# A nanobody against the helical face of a RelE/ParE family toxin

The surface covered by this nanobody was mostly helical, with smaller contributions from strand and loop, and it mixed hydrophobic side chains with charged ones. It belonged to a bacterial RelE/ParE family toxin from a type II toxin-antitoxin system. All complexes described here were modeled, and every binding outcome was predicted from them rather than measured.

Target sequence: MRKLMTKHFVKWDSKQKIPIDDLETALEEVGSGIYEANLGGHIYKKRIRFAGQGKSGSGRTIVCYKKGSRIIFIHGFSKNEKSNLSPKELFVFKELAKILLSFSESEIDIAVQNGDLKEVAT

Starting nanobody: QLQLVESGGGLVQAGGSMRLSCAASRNITDYLMGWHRQAPGKQRELVAKILNEFAQYADSVKGRFTISRDNTKNTVYLQMNSLKVEDTAVYYCAAQDLADDLEYWGQGTQVTVSS

Structure prediction before any mutation:
Amino acid sequence: MRKLMTKHFVKWDSKQKIPIDDLETALEEVGSGIYEANLGGHIYKKRIRFAGQGKSGSGRTIVCYKKGSRIIFIHGFSKNEKSNLSPKELFVFKELAKILLSFSESEIDIAVQNGDLKEVAT
Amino acid sequence: QLQLVESGGGLVQAGGSMRLSCAASRNITDYLMGWHRQAPGKQRELVAKILNEFAQYADSVKGRFTISRDNTKNTVYLQMNSLKVEDTAVYYCAAQDLADDLEYWGQGTQVTVSS
């Protein structure tokens, strides 16, 4: 299962600095049915808890996932932001999920090459 | 309300190129933008759609057409290369406001590809 993130998520994480292993574990957990909410349309609320480097923390995220396909971080919430999505935000994320999950493997490869997607590296 | 105005259509020889533009009356950043076409006697079909930086294409135009957007100009483009006679149609710009499930359509621009 390919594990990816959008460039918007990468920018959000540049401020959170979540360890790569915790990002990867969070996606594996969603794939195993461990998440905070199923929002419909192949999108999930997922909290990432991390510790180490002298502090603990959590990040609240939106992940798109379809069994037998790929799994992608598409959004991260800022601190003190409510993680309830407005109707507009919910529809935007569901439409993004439809598009991203419909891509062929070569289309994903092009998106990674162009920097629109990034792999969660091992 | 959102208004969409297409431009750039016309007559072009097969194998040629053409760029369509769709000017929106307000910011389109949060809209699902798209191009559709309708050939004479056929149903309107999706050509391309774009949300954020991610685009999806009809199989018949993959590799020949490119949708793009410039949110600072509230404009969506369709670059059409390697045009075929089968691409002859009226091309419509569409926008979907996802919060209230409203769709907005332009008046259409004719594209005619001659052999």

Residues are numbered sequentially along each chain, without an antibody numbering scheme. Every swap was made in the binder, and each mutant was compared with the running best, initially the starting nanobody.

## Loop contacts around target K88 and V92

The first mutant combined D30→Q in CDR1 with L98→V in CDR3 and was predicted to be neutral. Binder D30 had formed a salt bridge with target K88. Glutamine made a hydrogen bond instead, while binder D97 took up a salt bridge to the same lysine. The shorter valine kept contact with target F91 but lost V92 and E95. The replacement charge pair may have offset these losses. Neither swap was kept.

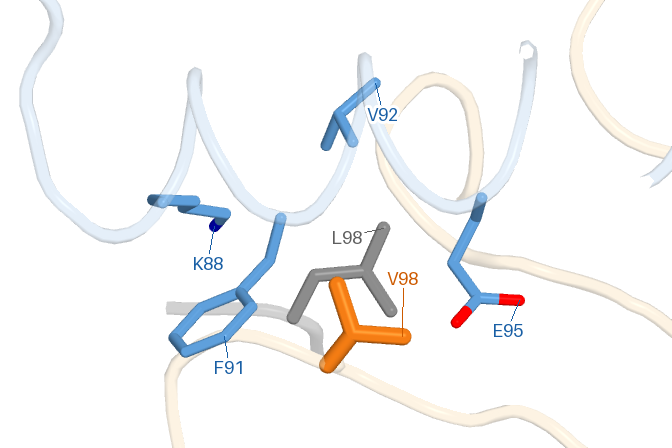
L98→V near target K88, F91, V92 and E95, with the old side chain in gray, the new one in orange and target residues in blue. Only one of the repeated predictions is pictured each time, with dashes for its possible hydrogen bonds; the description keeps to bonds found in a majority of the models.

For N52→F in CDR2, the predicted effect was negligible. The asparagine had only grazed target L96, whereas phenylalanine lay against both V92 and L96. This added hydrophobic contact brought no evident advantage here, and the running best was unchanged.

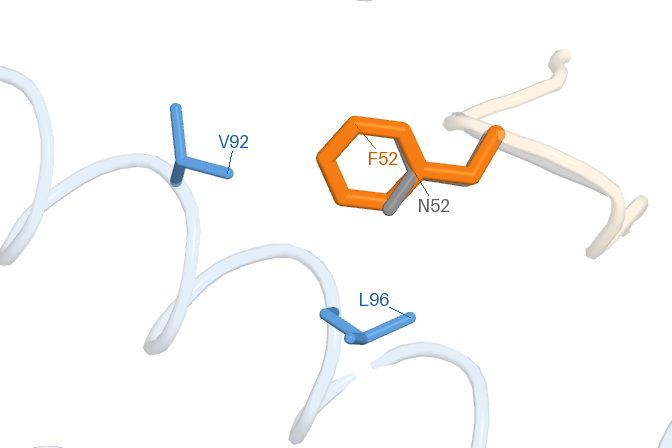
N52→F beside target V92 and L96.

A99→G in CDR3 was predicted to be neutral. Removing the methyl group left only a faint contact with target K88, where alanine had rested, suggesting that this contact contributed little. Alanine stayed.

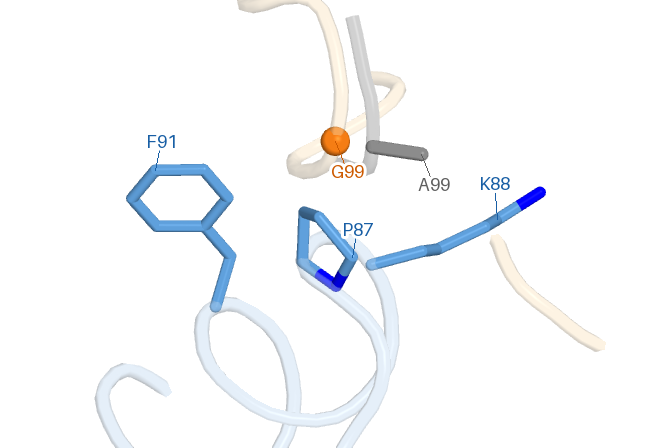
A99→G with target P87, K88 and F91.

## CDR2 and the pocket between target L96 and L117

With F54→K in CDR2, the predicted effect was strongly negative. The phenylalanine had sat among target T6, L96, L100, F103, D116 and L117, and the lysine mutant could not be placed reliably on the target. A flexible, charged side chain was probably a poor substitute for a ring in this largely hydrophobic pocket. The swap was dropped.

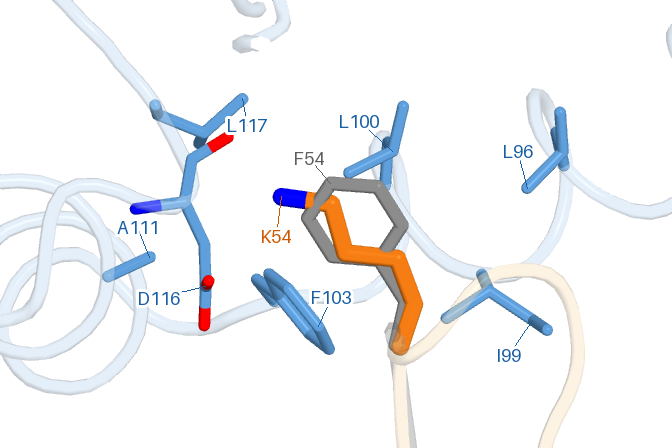
F54→K laid onto the earlier design's pose, among target L96, L100, F103, D116 and L117.

Pairing F54→G with Q56→N, also in CDR2, gave a mutant far inferior by the score, and it was discarded. No dependable binding arrangement emerged. Glycine removed the pocket-filling ring, while asparagine shortened the side chain that had hydrogen-bonded to target S102. Losing the ring was a plausible cause, although the two effects were not separated.

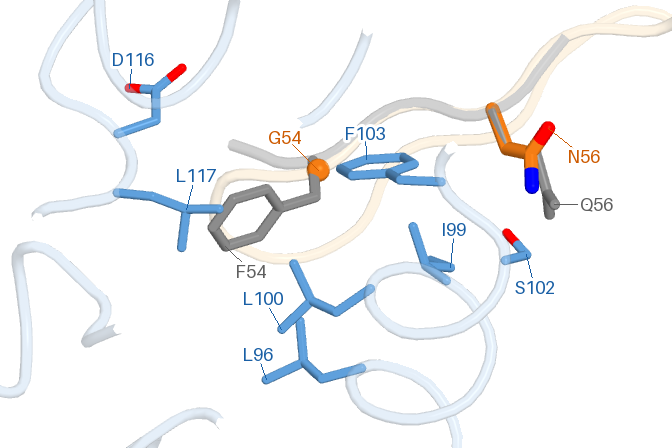
F54→G and Q56→N laid onto the earlier design's pose, near target L96, L100, S102, F103 and L117.

K49→N in CDR2 together with L98→V in CDR3 was predicted to be deleterious. Binder K49 had lightly brushed target E95 and I99, and binder L98 had covered target F91, V92 and E95. The mutant's placement was too uncertain to assign new contacts. Because valine had been tolerated alongside D30→Q, suspicion fell on the lost lysine, but K49→N was never tested alone. The starting nanobody remained the running best.

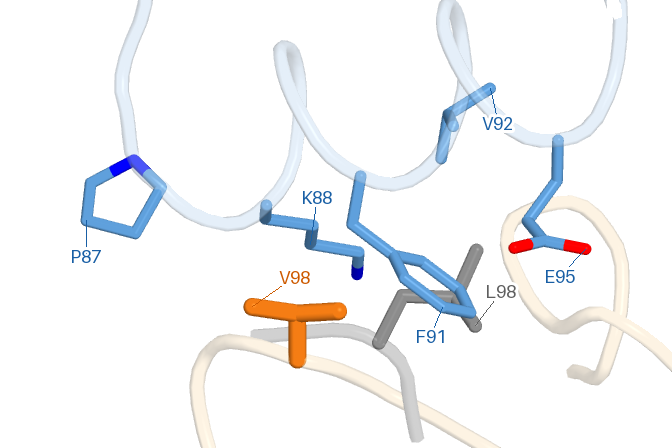
L98→V near target P87, K88, F91, V92 and E95.

The mutant carrying F54→Y and L98→F was far superior by the score and became the running best. Tyrosine preserved the pocket contacts and added hydrogen bonds to the backbone of target K7 and D116. In CDR3, the new phenylalanine lay against target P87, K88 and F91, giving up leucine's contacts with V92 and E95, while binder A99 came away from target K88. Either the added hydrogen bonds or the broader aromatic surface could have helped, and this mutant alone could not distinguish them.

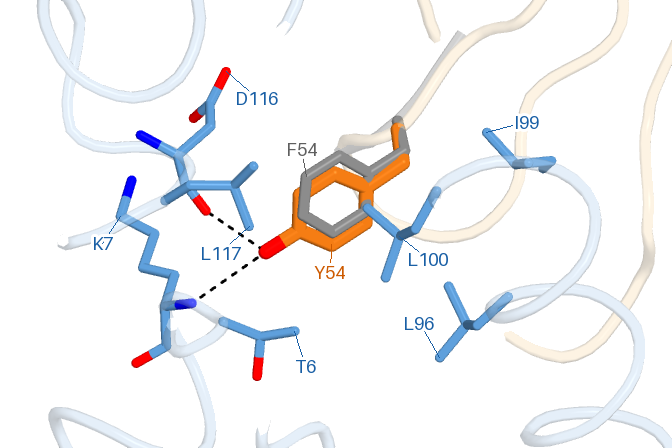
F54→Y among target T6, K7, L96, L100, D116 and L117.

E53→Y in CDR2 was predicted to be strongly deleterious. The glutamate had touched target K7 and D116, despite sharing the aspartate's negative charge, and tyrosine touched only K7. Removing an apparent repulsion might have been expected to help, so the contacts did not readily explain the size of the loss. Glutamate was retained.

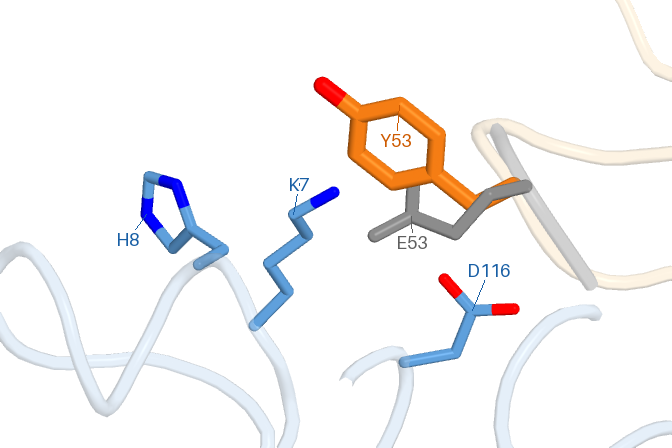
E53→Y beside target K7, H8 and D116.

## The helix face around target F91 and E95

When N52→F in CDR2 was combined with D100→T in CDR3, the predicted effect was positive, and both swaps were carried forward. Phenylalanine again reached target V92 and L96, while binder position 100 had no lasting target contact before or after. Nearby, binder K49 gained a salt bridge to target E95, and binder F98 shifted from target P87 to V92. Packing was lost between binder D30 and target K88, and between binder L51 and target V92. Since N52→F had been neutral earlier, the gain could have reflected the removed charge, the altered background or the combination.

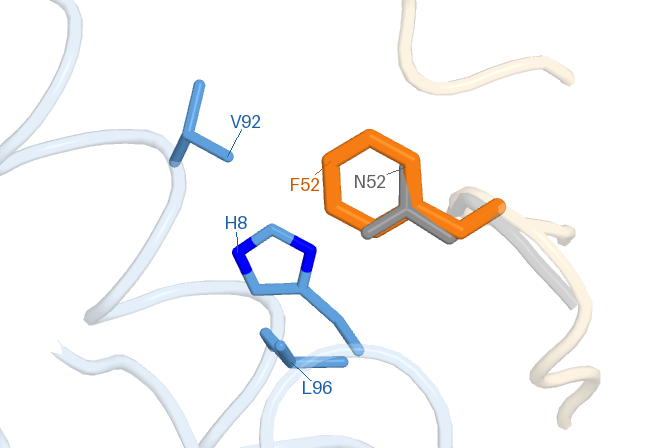
N52→F with target H8, V92 and L96.

L32→D in CDR1 and L51→I in CDR2 together were far inferior by the score, and neither was kept. Binder L32 had rested against target E95, so aspartate placed one negative charge beside another. Isoleucine kept the contact with target E95 but exchanged L96 for I99. Binder Y54 also lost target F103, although binder D30 and F98 gained packing against target K88. Charge repulsion and a poorer fit of the β-branched isoleucine were both plausible causes.

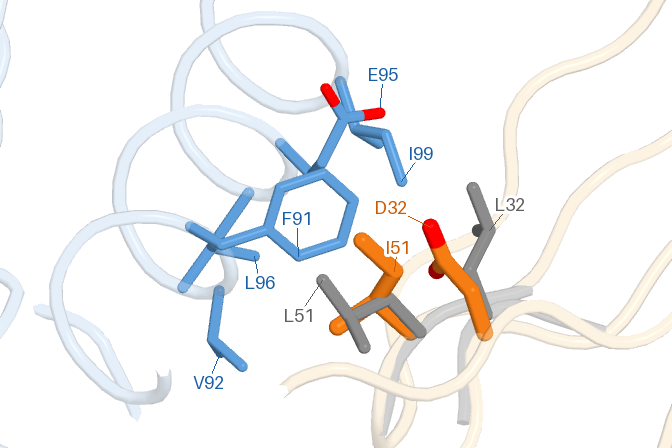
L51→I and L32→D near target F91, V92, E95, L96 and I99.

On its own, L51→K had a strongly negative predicted effect. Leucine had lain against target E95 and L96, and with lysine the model gave no trustworthy arrangement of the complex. Despite the nearby glutamate, this site appeared to suit a nonpolar side chain, perhaps because burying a charge was costly. Leucine stayed.

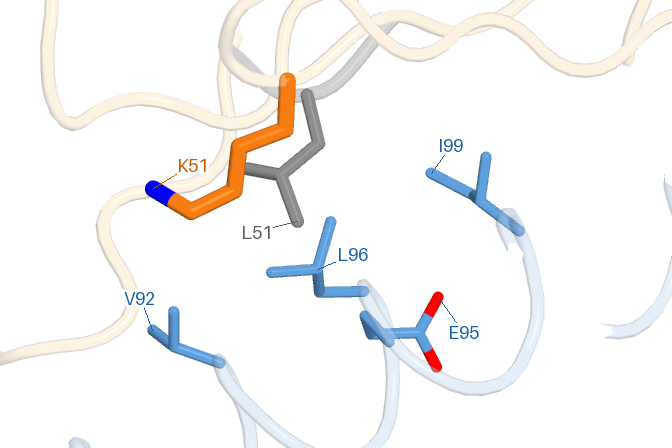
L51→K beside target V92, E95, L96 and I99.

D101→Q in CDR3 was predicted to be strongly beneficial and joined the running best. The aspartate had made no consistent target contact, whereas glutamine settled against target F91. Binder L51 additionally reached target I99 and binder F98 regained target K88, though the hydrogen bond from binder Q56 to target S102 disappeared. A longer, uncharged side chain was probably easier to accommodate beside the aromatic ring.

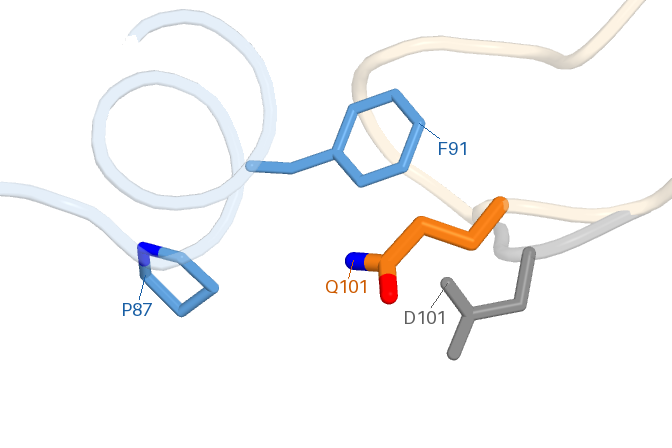
D101→Q near target P87 and F91.

## The aromatic contacts and their surroundings

Applying Y54→F and F98→L together produced a mutant inferior by the score, which was set aside. Phenylalanine filled the same pocket without the backbone hydrogen bonds to target K7 and D116, and binder Q56 recovered its hydrogen bond to target S102. Leucine touched target K88, F91 and V92, just as the ring had. The loss could have come from the missing hydroxyl, from leucine covering those residues less fully, or from both.

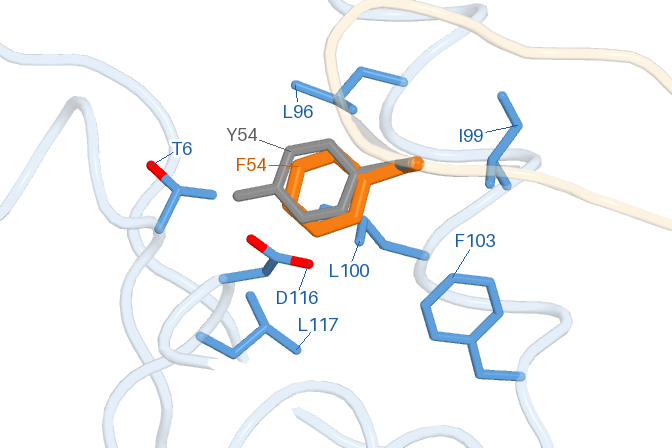
Y54→F among target T6, L96, L100, F103, D116 and L117.

The CDR3 swap L102→K was predicted to be neutral and was not adopted. Neither side chain held a stable contact with the target, consistent with a position outside the interface. Framework residue K62 of the binder gained packing against target E107, to no evident benefit.

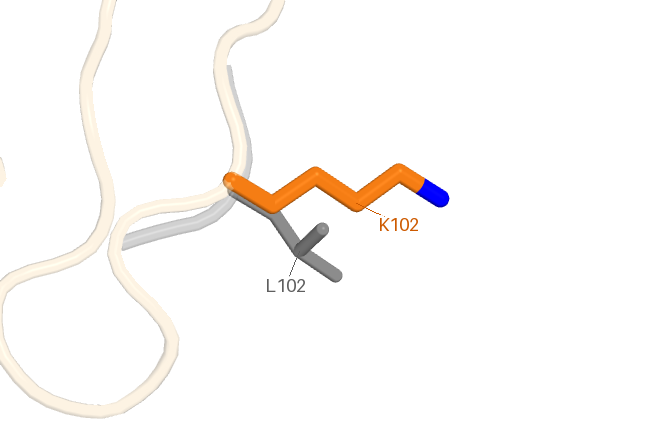
L102→K, with no target residue close enough to be drawn.

L32→I in CDR1 left the design about level by the score. Isoleucine kept the contact with target E95 and added F91, but binder F98 lost its own contact with that ring. One contact may simply have replaced another, and leucine was retained.

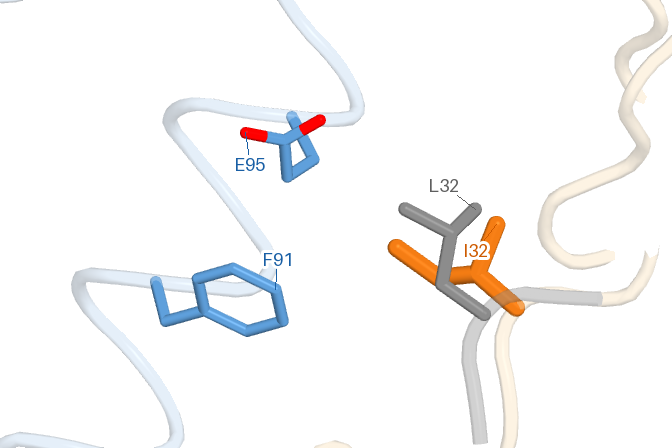
L32→I beside target F91 and E95.

For Y54→F alone, the predicted effect was negligible, and tyrosine stayed. The pocket contacts survived while the hydrogen bonds to the target backbone were lost, suggesting that the ring mattered more than its hydroxyl. Since this swap had been deleterious when paired with F98→L, the comparison pointed to binder F98 as the more important member of that pair of changes.

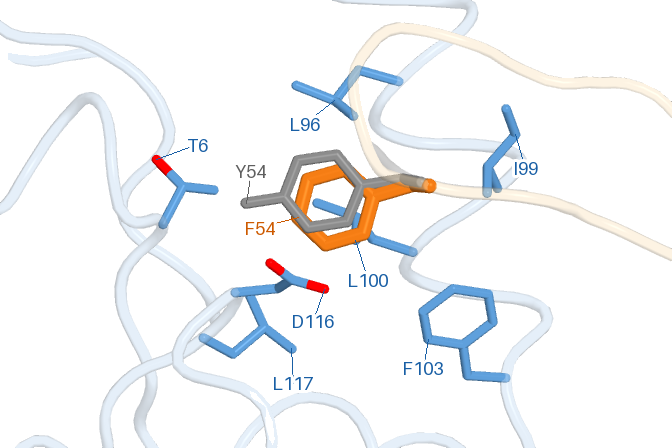
Y54→F with target T6, L96, I99, L100, F103, D116 and L117.

## The interface as a whole

The best design overall carried N52→F, F54→Y, L98→F, D100→T and D101→Q. It was far superior to the starting nanobody by the score, and its interface was modeled with confidence.

Final nanobody: QLQLVESGGGLVQAGGSMRLSCAASRNITDYLMGWHRQAPGKQRELVAKILFEYAQYADSVKGRFTISRDNTKNTVYLQMNSLKVEDTAVYYCAAQDFATQLEYWGQGTQVTVSS

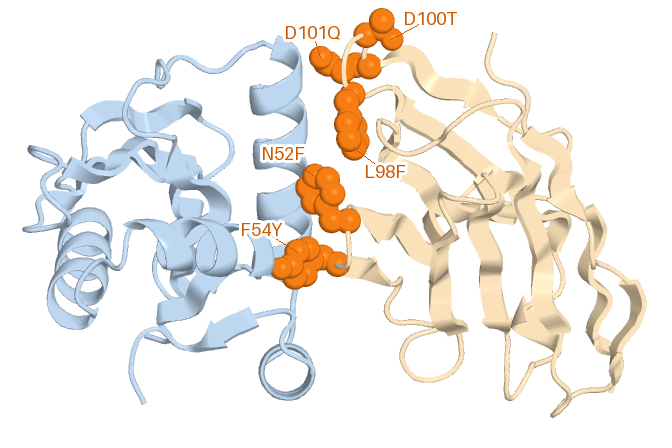
The whole final complex, with the target in pale blue, the binder in pale orange and side chains that differ from the start as orange spheres.

The predictions favored two aromatic anchors on the binder. One was tyrosine or phenylalanine at position 54, in the pocket lined by target L96, L100, F103 and L117. The other was phenylalanine at position 98, against target K88, F91 and V92, with glutamine preferred over aspartate at nearby binder position 101.

Between these anchors, the favored design placed nonpolar binder residues L32, L51 and F52 along the target helix. Binder D30, K49 and K62 formed salt bridges with target K88, E95 and E107, respectively, although D30 appeared replaceable. Binder positions 99 and 102 also tolerated the swaps tried.

The predictions disfavored lysine at binder positions 51 and 54, and tyrosine in place of binder E53. On the weaker evidence of paired swaps, they also argued against emptying the pocket with glycine, replacing binder K49 with asparagine, or setting an acidic residue at binder position 32, next to target E95.